The target is a cupin type-1 domain-containing protein from Bacteria.

Target sequence: MTEPQIHLFKDDGIIPNHPTLPLLYYQNAVELNGTDDAAVFERLFYNNNWKGSWRNGVYPFPHYHAAAHEVLGVYSGTGQIRLGGSNGIITKVQPGDVIIIPAGVGHENLGASIDFGVVGAYPPGQTPDVQHGDPKERKWVLDAIDKVPLPISDPVFGATGPLLFHWQ

Starting binder, a minibinder of 85 residues: VSSSRDRSAAERLRRQLQRMRRRALRDDSDDPDRRALRRYALDMIDQALDRIDRGEFDLAKLLRAAQNIERWLDDDYYDDRRRRQ

Predicted structure:
Amino acid sequence: MTEPQIHLFKDDGIIPNHPTLPLLYYQNAVELNGTDDAAVFERLFYNNNWKGSWRNGVYPFPHYHAAAHEVLGVYSGTGQIRLGGSNGIITKVQPGDVIIIPAGVGHENLGASIDFGVVGAYPPGQTPDVQHGDPKERKWVLDAIDKVPLPISDPVFGATGPLLFHWQ
Amino acid sequence: VSSSRDRSAAERLRRQLQRMRRRALRDDSDDPDRRALRRYALDMIDQALDRIDRGEFDLAKLLRAAQNIERWLDDDYYDDRRRRQ
């Protein structure tokens, strides 16, 4: 089993990121067969207690969620994604990849194939907001990020998965 | 696959994409995020139209792409309503 890539991103003054929770990136962690691949992620996330799933892409502007942690599973196409704001990383994601995004951590679609598709999901009771780094809201969003509860399971590997070691 | 049904469906999709393109071009918002969304949608539309013109497409994937683009054009950011959240 390949270990996830671990990225702790510092606050860049616009995108807060998360001071203690790293982003986890699992390359090719989920086997897909070309048939109903979005449903594979939907079932996997649900069975690992990540709920409220949806299918779409990633917004083409910098954003983050102050009220929810997020998992994305890539079921179709490819995308160039900036993670962690202006000083973060840029990576090309492919089908089978999973990205676990802490509350506050920036993400942005820099360009994708026209068939690019992700399944998104959240820990129970967490509903994503969309934040852009408005200076007027910065105190509020930092407080909200700090209060988002930790999940009880890794969306890919369950109750004993790497997420639980990295998110303390 | 270039059956007669596929060619007819591709032509209907072309017309849908052209309407979506016209809709996106009418948006004159100054909001940087809305402008980014519009630019991205136009780029995806133009890529889809190019694939139809060249006959190099998977129709099912293009239909899903068109649905996703239409959702983005209807997104709260694109319609300005979300700015009031």

Every structure and every effect on binding described here comes from computation; nothing has been measured at the bench.

The first step joins two edits, D75V + R82F. D75 sits in a loop of the binder, where it makes only marginal contact with the target's Y59. R82, on helix 4, has no lasting contact with the target. On the matter of D75V + R82F, predicted binding is unaffected, so the starting design remains the incumbent. The contacts do move: F82 now lies against the target's W54 and Y59, V75 just grazes N56, the binder's W72 picks up packing on N56, and the whole pose shifts. An aromatic ring plausibly finds company beside W54 and Y59, but the contacts do not show why this brings no net gain.

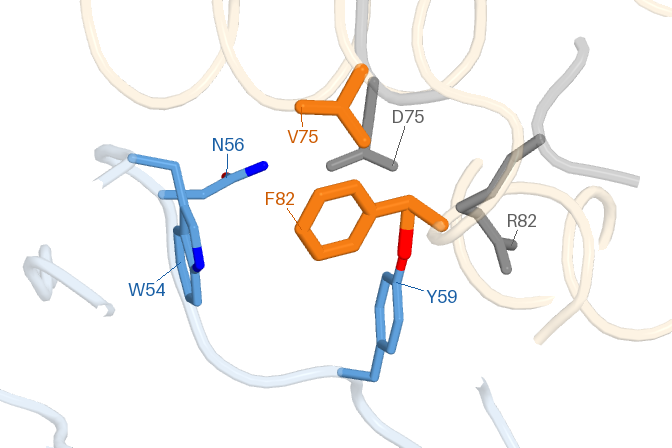
Close-up of R82F and D75V, with the old side chains in gray, the new ones in orange and the target's W54, N56 and Y59 in blue. Each close-up shows one of several predicted models, with close polar atoms joined by dashes; the text counts only contacts that most of the models share.

The next step tries M44P. M44 lies on helix 2, and its side chain packs against the target's I114, a greasy residue in a loop. The M44P substitution is predicted to reduce affinity for the target, and by a large margin; the incumbent stays. The model no longer settles on a reliable placement for the binder, so there are no new contacts to read. The likely reason is general chemistry: proline fits poorly within a helix, and helix 2 carries much of this interface.

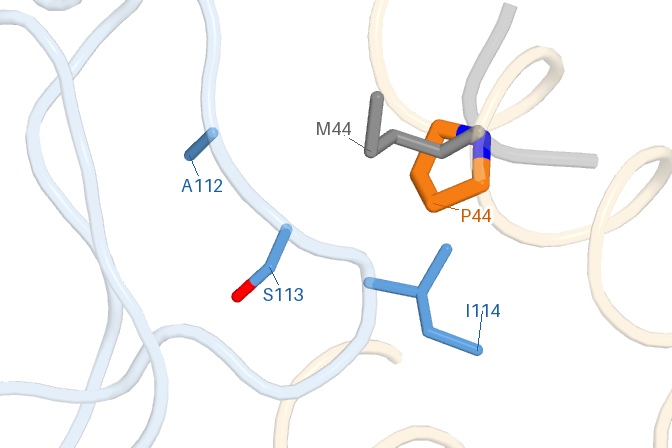
Close-up of M44P, with the target's A112, S113 and I114.

Now two edits on helix 2 arrive together, D33E + Q47W. In the incumbent, D33 packs on the target's F61, and Q47 packs on I114. Once D33E + Q47W is introduced, the binder becomes a much weaker binder by prediction, and the incumbent is kept. Again no trustworthy pose emerges. D33E keeps the charge and lengthens the side chain slightly, while Q47W puts a far bulkier group beside I114. The bulk may be the greater disturbance, but with both edits made at once, neither can be held responsible.

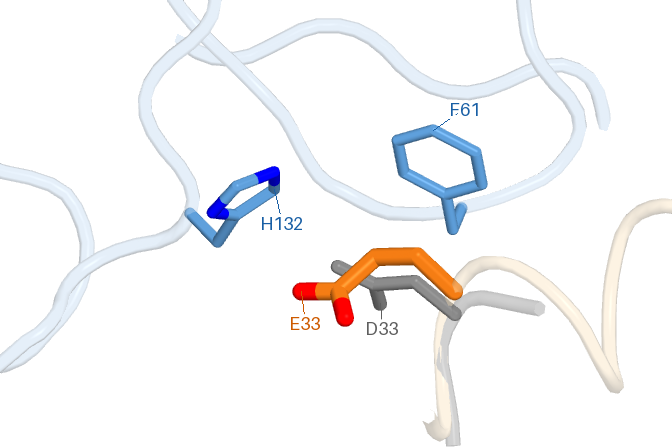
Close-up of D33E laid onto the earlier design's pose, with the target's F61 and H132.

The edit in this step is K61M. K61, on helix 3, packs on the target's D115 and forms a salt bridge with it. Binding-wise, the K61M variant is predicted to be unchanged, and the incumbent holds its place. The salt bridge is gone, yet M61 packs on both I114 and D115. The pose shifts as well: the binder's R64 gains a hydrogen bond to Y75 and Y78 packs on H132, while W72 loses its contact with G57. Greasy contact with I114 probably helps to offset the lost charge pairing.

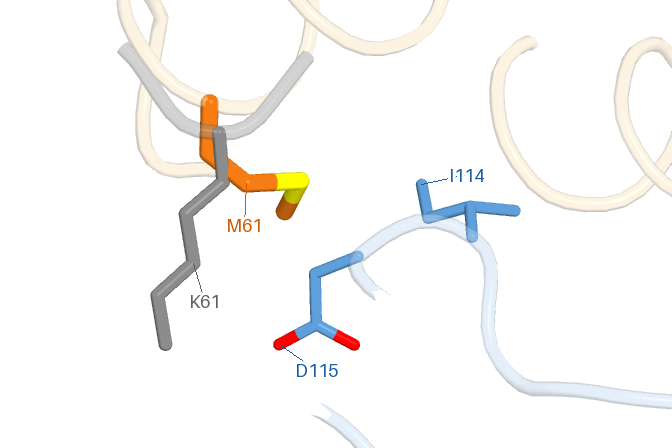
Close-up of K61M, with the target's I114 and D115.

Attention returns to the loop with D75Q. As before, D75 in the incumbent has only a marginal contact with Y59. The affinity of the D75Q variant for the target is predicted to be maintained, so the incumbent does not change. Q75 now packs on Y59 and hydrogen-bonds to it. An amide can bond to a tyrosine as a carboxylate can, which fits the new contact; why it adds nothing to predicted binding is not evident from the contacts.

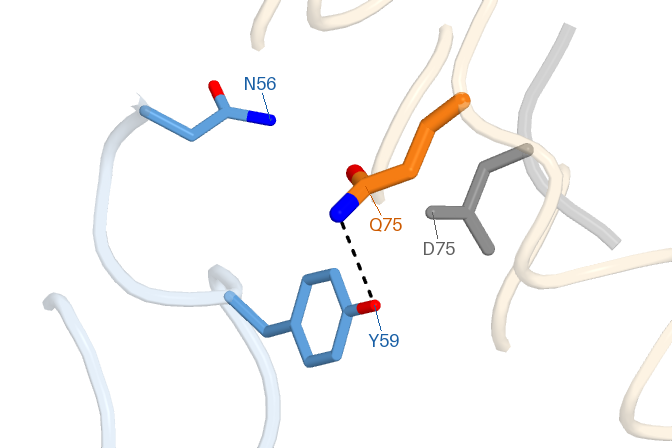
Close-up of D75Q, with the target's N56 and Y59.

R82M revisits helix 4, at the arginine that has no steady partner on the target. The binder is changed by R82M; what follows for predicted binding is no net effect, and the incumbent stays. M82 finds no steady partner either, although the pose shifts. A side chain that touches nothing before or after the edit has little obvious means of altering the interface.

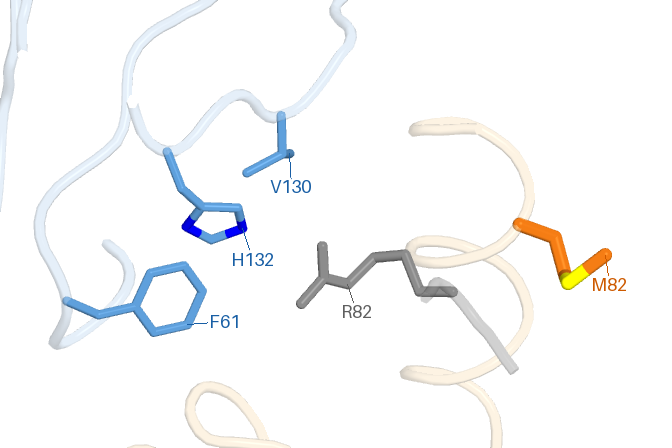
Close-up of R82M, with the target's F61, V130 and H132.

L37I is a swap between two greasy side chains of the same size but different branching. L37 lies on helix 2 and packs on the target's P60. On the matter of L37I, predicted binding improves, and the edited design becomes the new incumbent. I37 packs on Y59 and F61, the two aromatic residues on either side of P60. The reshaped side chain probably suits this greasy, aromatic patch better, trading one proline contact for two rings.

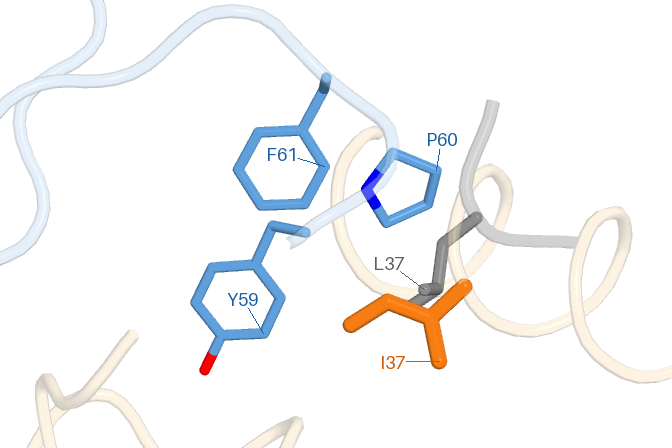
Close-up of L37I, with the target's Y59, P60 and F61.

From this new incumbent, the next step pairs M44K + R84Q. M44 still packs on I114 from helix 2; R84, on helix 4, packs on the target's P128. The M44K + R84Q substitution is predicted to enhance affinity for the target, and the double variant is carried forward as the incumbent. K44 keeps its packing on I114 and adds a hydrogen bond to the backbone of A112, whereas Q84 loses steady contact with the target. Elsewhere, A65 gains packing on D115, N68 a hydrogen bond to Y75 and D75 one to Y59, while Y77 lets go of N56. The lysine's extra bond is a tempting explanation, since a long side chain can pack along its length and bond at its tip, but the two edits have not been separated.

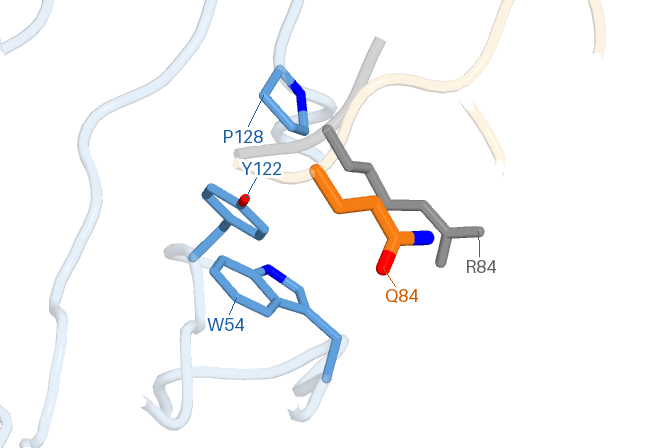
Close-up of R84Q, with the target's W54, Y122 and P128.

Two positions already visited come up together in Q47F + K61G. Q47 packs on I114 from helix 2, and K61 packs on D115 from helix 3. Once Q47F + K61G is introduced, the binder becomes a weaker binder by prediction, and the incumbent stays. F47 still packs on I114, but G61 is left with only a trace of contact with D115. The binder's R51 loses I114, while D33 gains packing on H132. Glycine has no side chain with which to reach D115, and the phenylalanine may crowd R51; either could contribute, and this pair cannot say which.

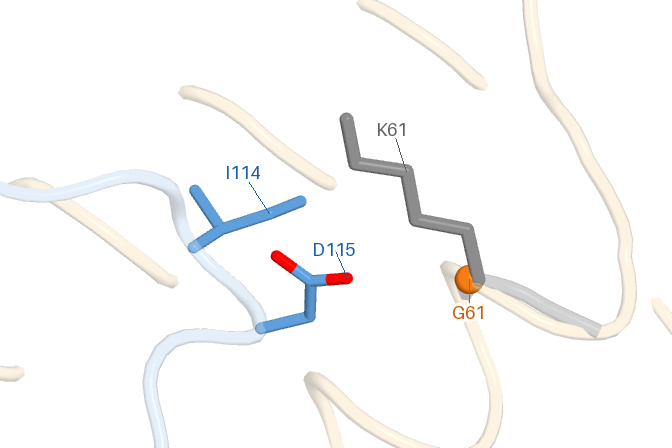
Close-up of K61G, with the target's I114 and D115.

W72V replaces a large aromatic residue on helix 3 with a small greasy one. In the incumbent, W72 packs on four target residues in a row: G57, V58, Y59 and P60. Binding-wise, the W72V variant is predicted to be improved, and it becomes the new incumbent. V72 itself does little, just grazing N56. Around it, the binder's A36 now packs on F61, D75 hydrogen-bonds to N56 and Y78 packs on Y59; in exchange, N68 loses a hydrogen bond to the backbone of F116, and Y77 its packing on Y59. The smaller side chain may leave room for its neighbors to settle closer to the target, a reminder that many contacts from one residue need not make it the best choice.

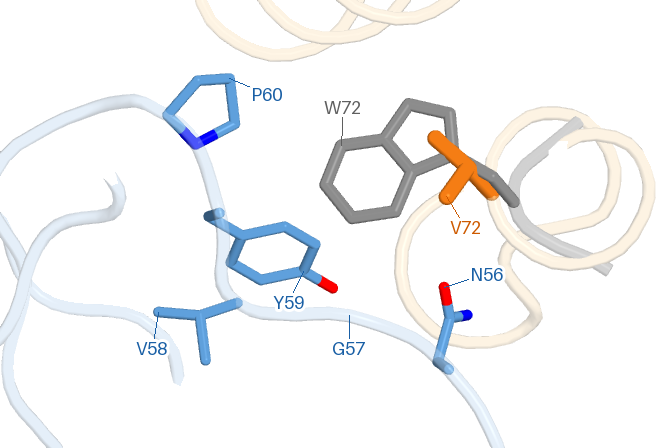
Close-up of W72V, with the target's N56, G57, V58, Y59 and P60.

K61Q tests helix 3 again, where K61 packs on D115. The K61Q variant's affinity for the target is predicted to be maintained, and the incumbent is retained. Q61 packs on both I114 and D115. Glutamine is uncharged but still long and polar, so it can plausibly lie alongside the same two residues without costing anything overall.

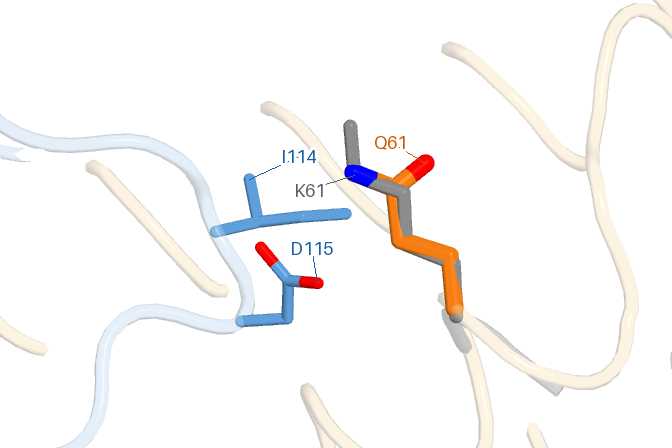
Close-up of K61Q, with the target's I114 and D115.

In A65D, a small residue on helix 3 becomes an acid. A65 packs on the target's I114 and D115. The binder is changed by A65D; what follows for predicted binding is a large impairment, and the incumbent stands. The model offers no dependable pose, so the new contacts are unknown. The chemistry suggests a cause: the edit sets a negative charge where a small greasy side chain had sat, close to the greasy I114 and the like-charged D115.

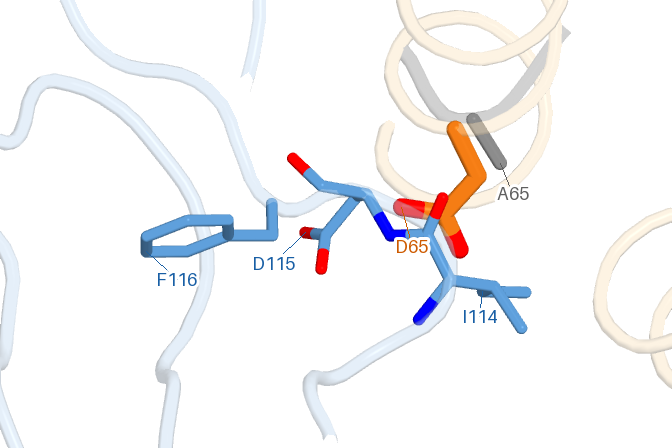
Close-up of A65D laid onto the earlier design's pose, with the target's I114, D115 and F116.

Q67D also introduces an acid on helix 3, this time at a residue with no steady contact with the target. On the matter of Q67D, predicted binding is unaffected, and the incumbent remains. D67 has no steady contact either. Set beside A65D, this suggests that a new negative charge matters less when it points away from the interface.

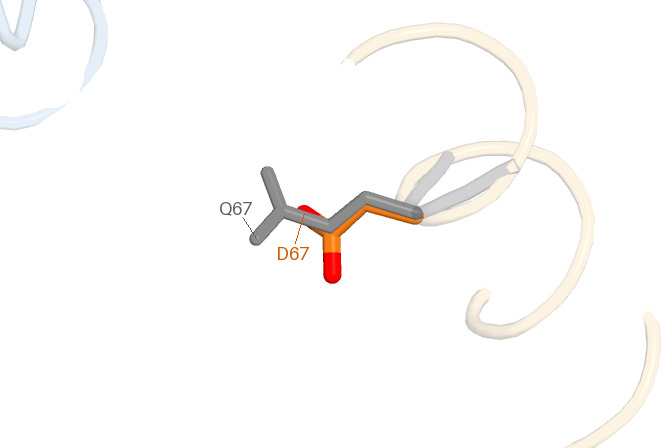
Close-up of Q67D, where no target residue is near enough to be drawn.

The next step combines R34H + N68V. R34, on helix 2, has no steady contact with the target. N68, on helix 3, hydrogen-bonds to the side chain of Y75 and to the backbone of D115. The R34H + N68V substitution is predicted to be neutral with respect to affinity for the target, so the incumbent is unchanged. H34 still touches nothing steadily, while V68 gives up both hydrogen bonds and packs on F116 and G117 instead. Greasy packing may make up for the lost polar contacts.

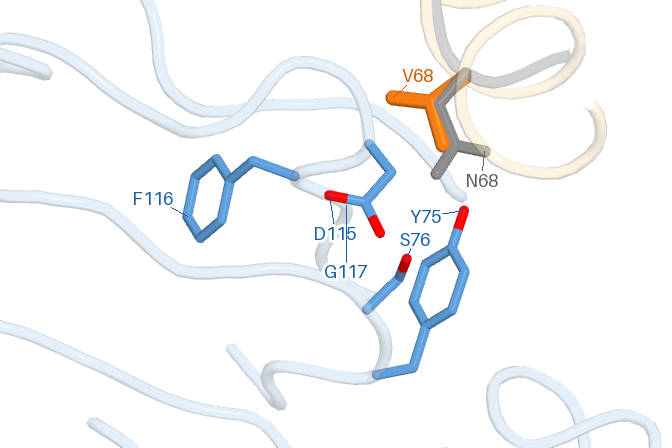
Close-up of N68V from the paired edit, with the target's Y75, S76, D115, F116 and G117.

N68V is then made alone, starting from the same asparagine and the same two hydrogen bonds. Once N68V is introduced, the binder becomes neither a tighter nor a weaker binder by prediction, and the incumbent stays. V68 packs on F116 and G117, just as it does in the pair. The single edit therefore supports the same trade of polar for greasy contacts, and gives no sign that R34H was masking a gain or a loss.

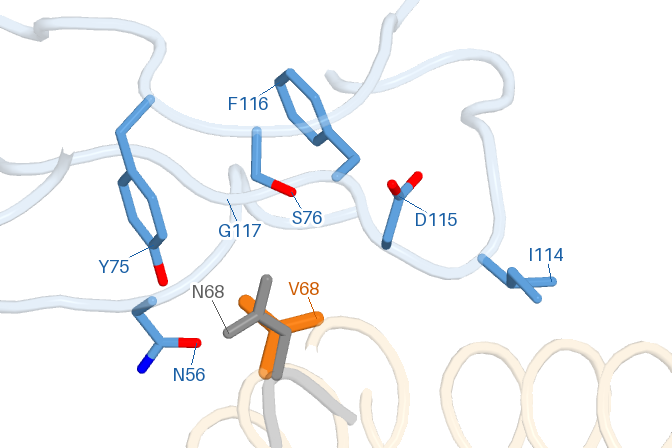
Close-up of N68V made alone, with the target's N56, Y75, S76, I114, D115, F116 and G117.

K44Q returns to helix 2, where K44 packs on I114 and hydrogen-bonds to the backbone of A112. Binding-wise, the K44Q variant is predicted to be unchanged, and the incumbent is kept. Q44 still packs on I114, and its hydrogen bond moves to the backbone of S113. Since an uncharged side chain does as well here, the lysine's charge is probably not essential; reach and the ability to hydrogen-bond may matter more.

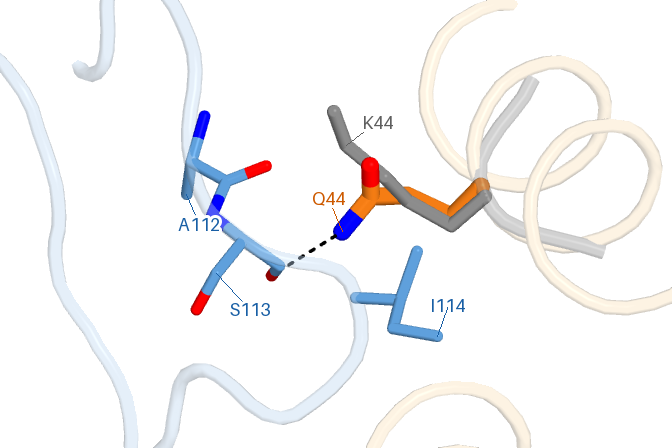
Close-up of K44Q, with the target's A112, S113 and I114.

The best design overall is therefore the one that carries L37I, M44K, R84Q and W72V, and it is predicted to bind far better than the starting design.

Final binder: VSSSRDRSAAERLRRQLQRMRRRALRDDSDDPDRRAIRRYALDKIDQALDRIDRGEFDLAKLLRAAQNIERVLDDDYYDDRRRQQ

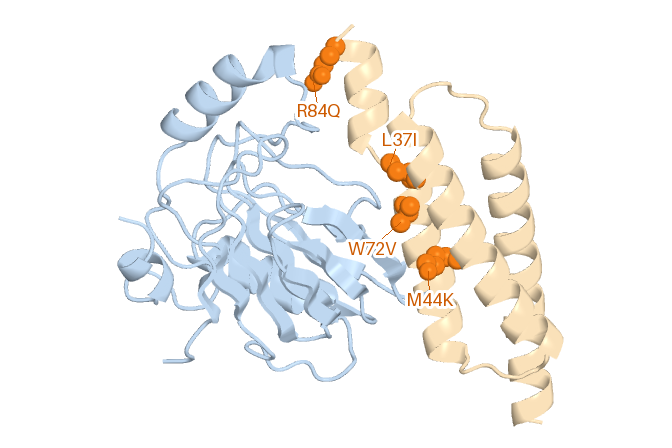
The whole final complex, with the target in pale blue, the binder in pale orange and the side chains that differ from the start as orange spheres.

What, then, do the predictions favor against this target? Its aromatic patch, Y59 to F61, calls for compact greasy side chains from helix 2: I37 does better than leucine, with A36 beside it. At position 72, valine is preferred to tryptophan, so bulk there is best avoided. D33 packs on F61 and hydrogen-bonds to H132, and Y40 hydrogen-bonds to N109; D33 was altered only alongside Q47, and Y40 never, so their importance is inferred from contacts alone.

Around I114, position 44 favors a long side chain that can pack and also hydrogen-bond to the nearby backbone. Lysine and glutamine serve equally, while proline is strongly disfavored. Q47 and R51 pack on I114 too. Both pairs that placed a large aromatic at position 47 fared worse, which advises caution but proves nothing about that position by itself.

Next to D115, position 65 should stay small and uncharged, for an acid there is costly. R64 supplies a salt bridge to D115. Position 61 accepts lysine, methionine or glutamine, while glycine was seen only in a pair that did worse. Position 68 tolerates either asparagine's hydrogen bonds or valine's packing. In the loop, residue 75 can reach N56 and Y59 with a polar side chain, though changes there made little difference. On helix 4, Y77 and Y78 add contacts with V130 and with Y59 and F61, but neither was tested.

Positions without steady contact, such as 67 and 82, offer little to gain from the edits tried. The broader lesson is to match size and polarity to each patch, and to judge an edit by how the whole interface resettles, not by the contacts of one residue.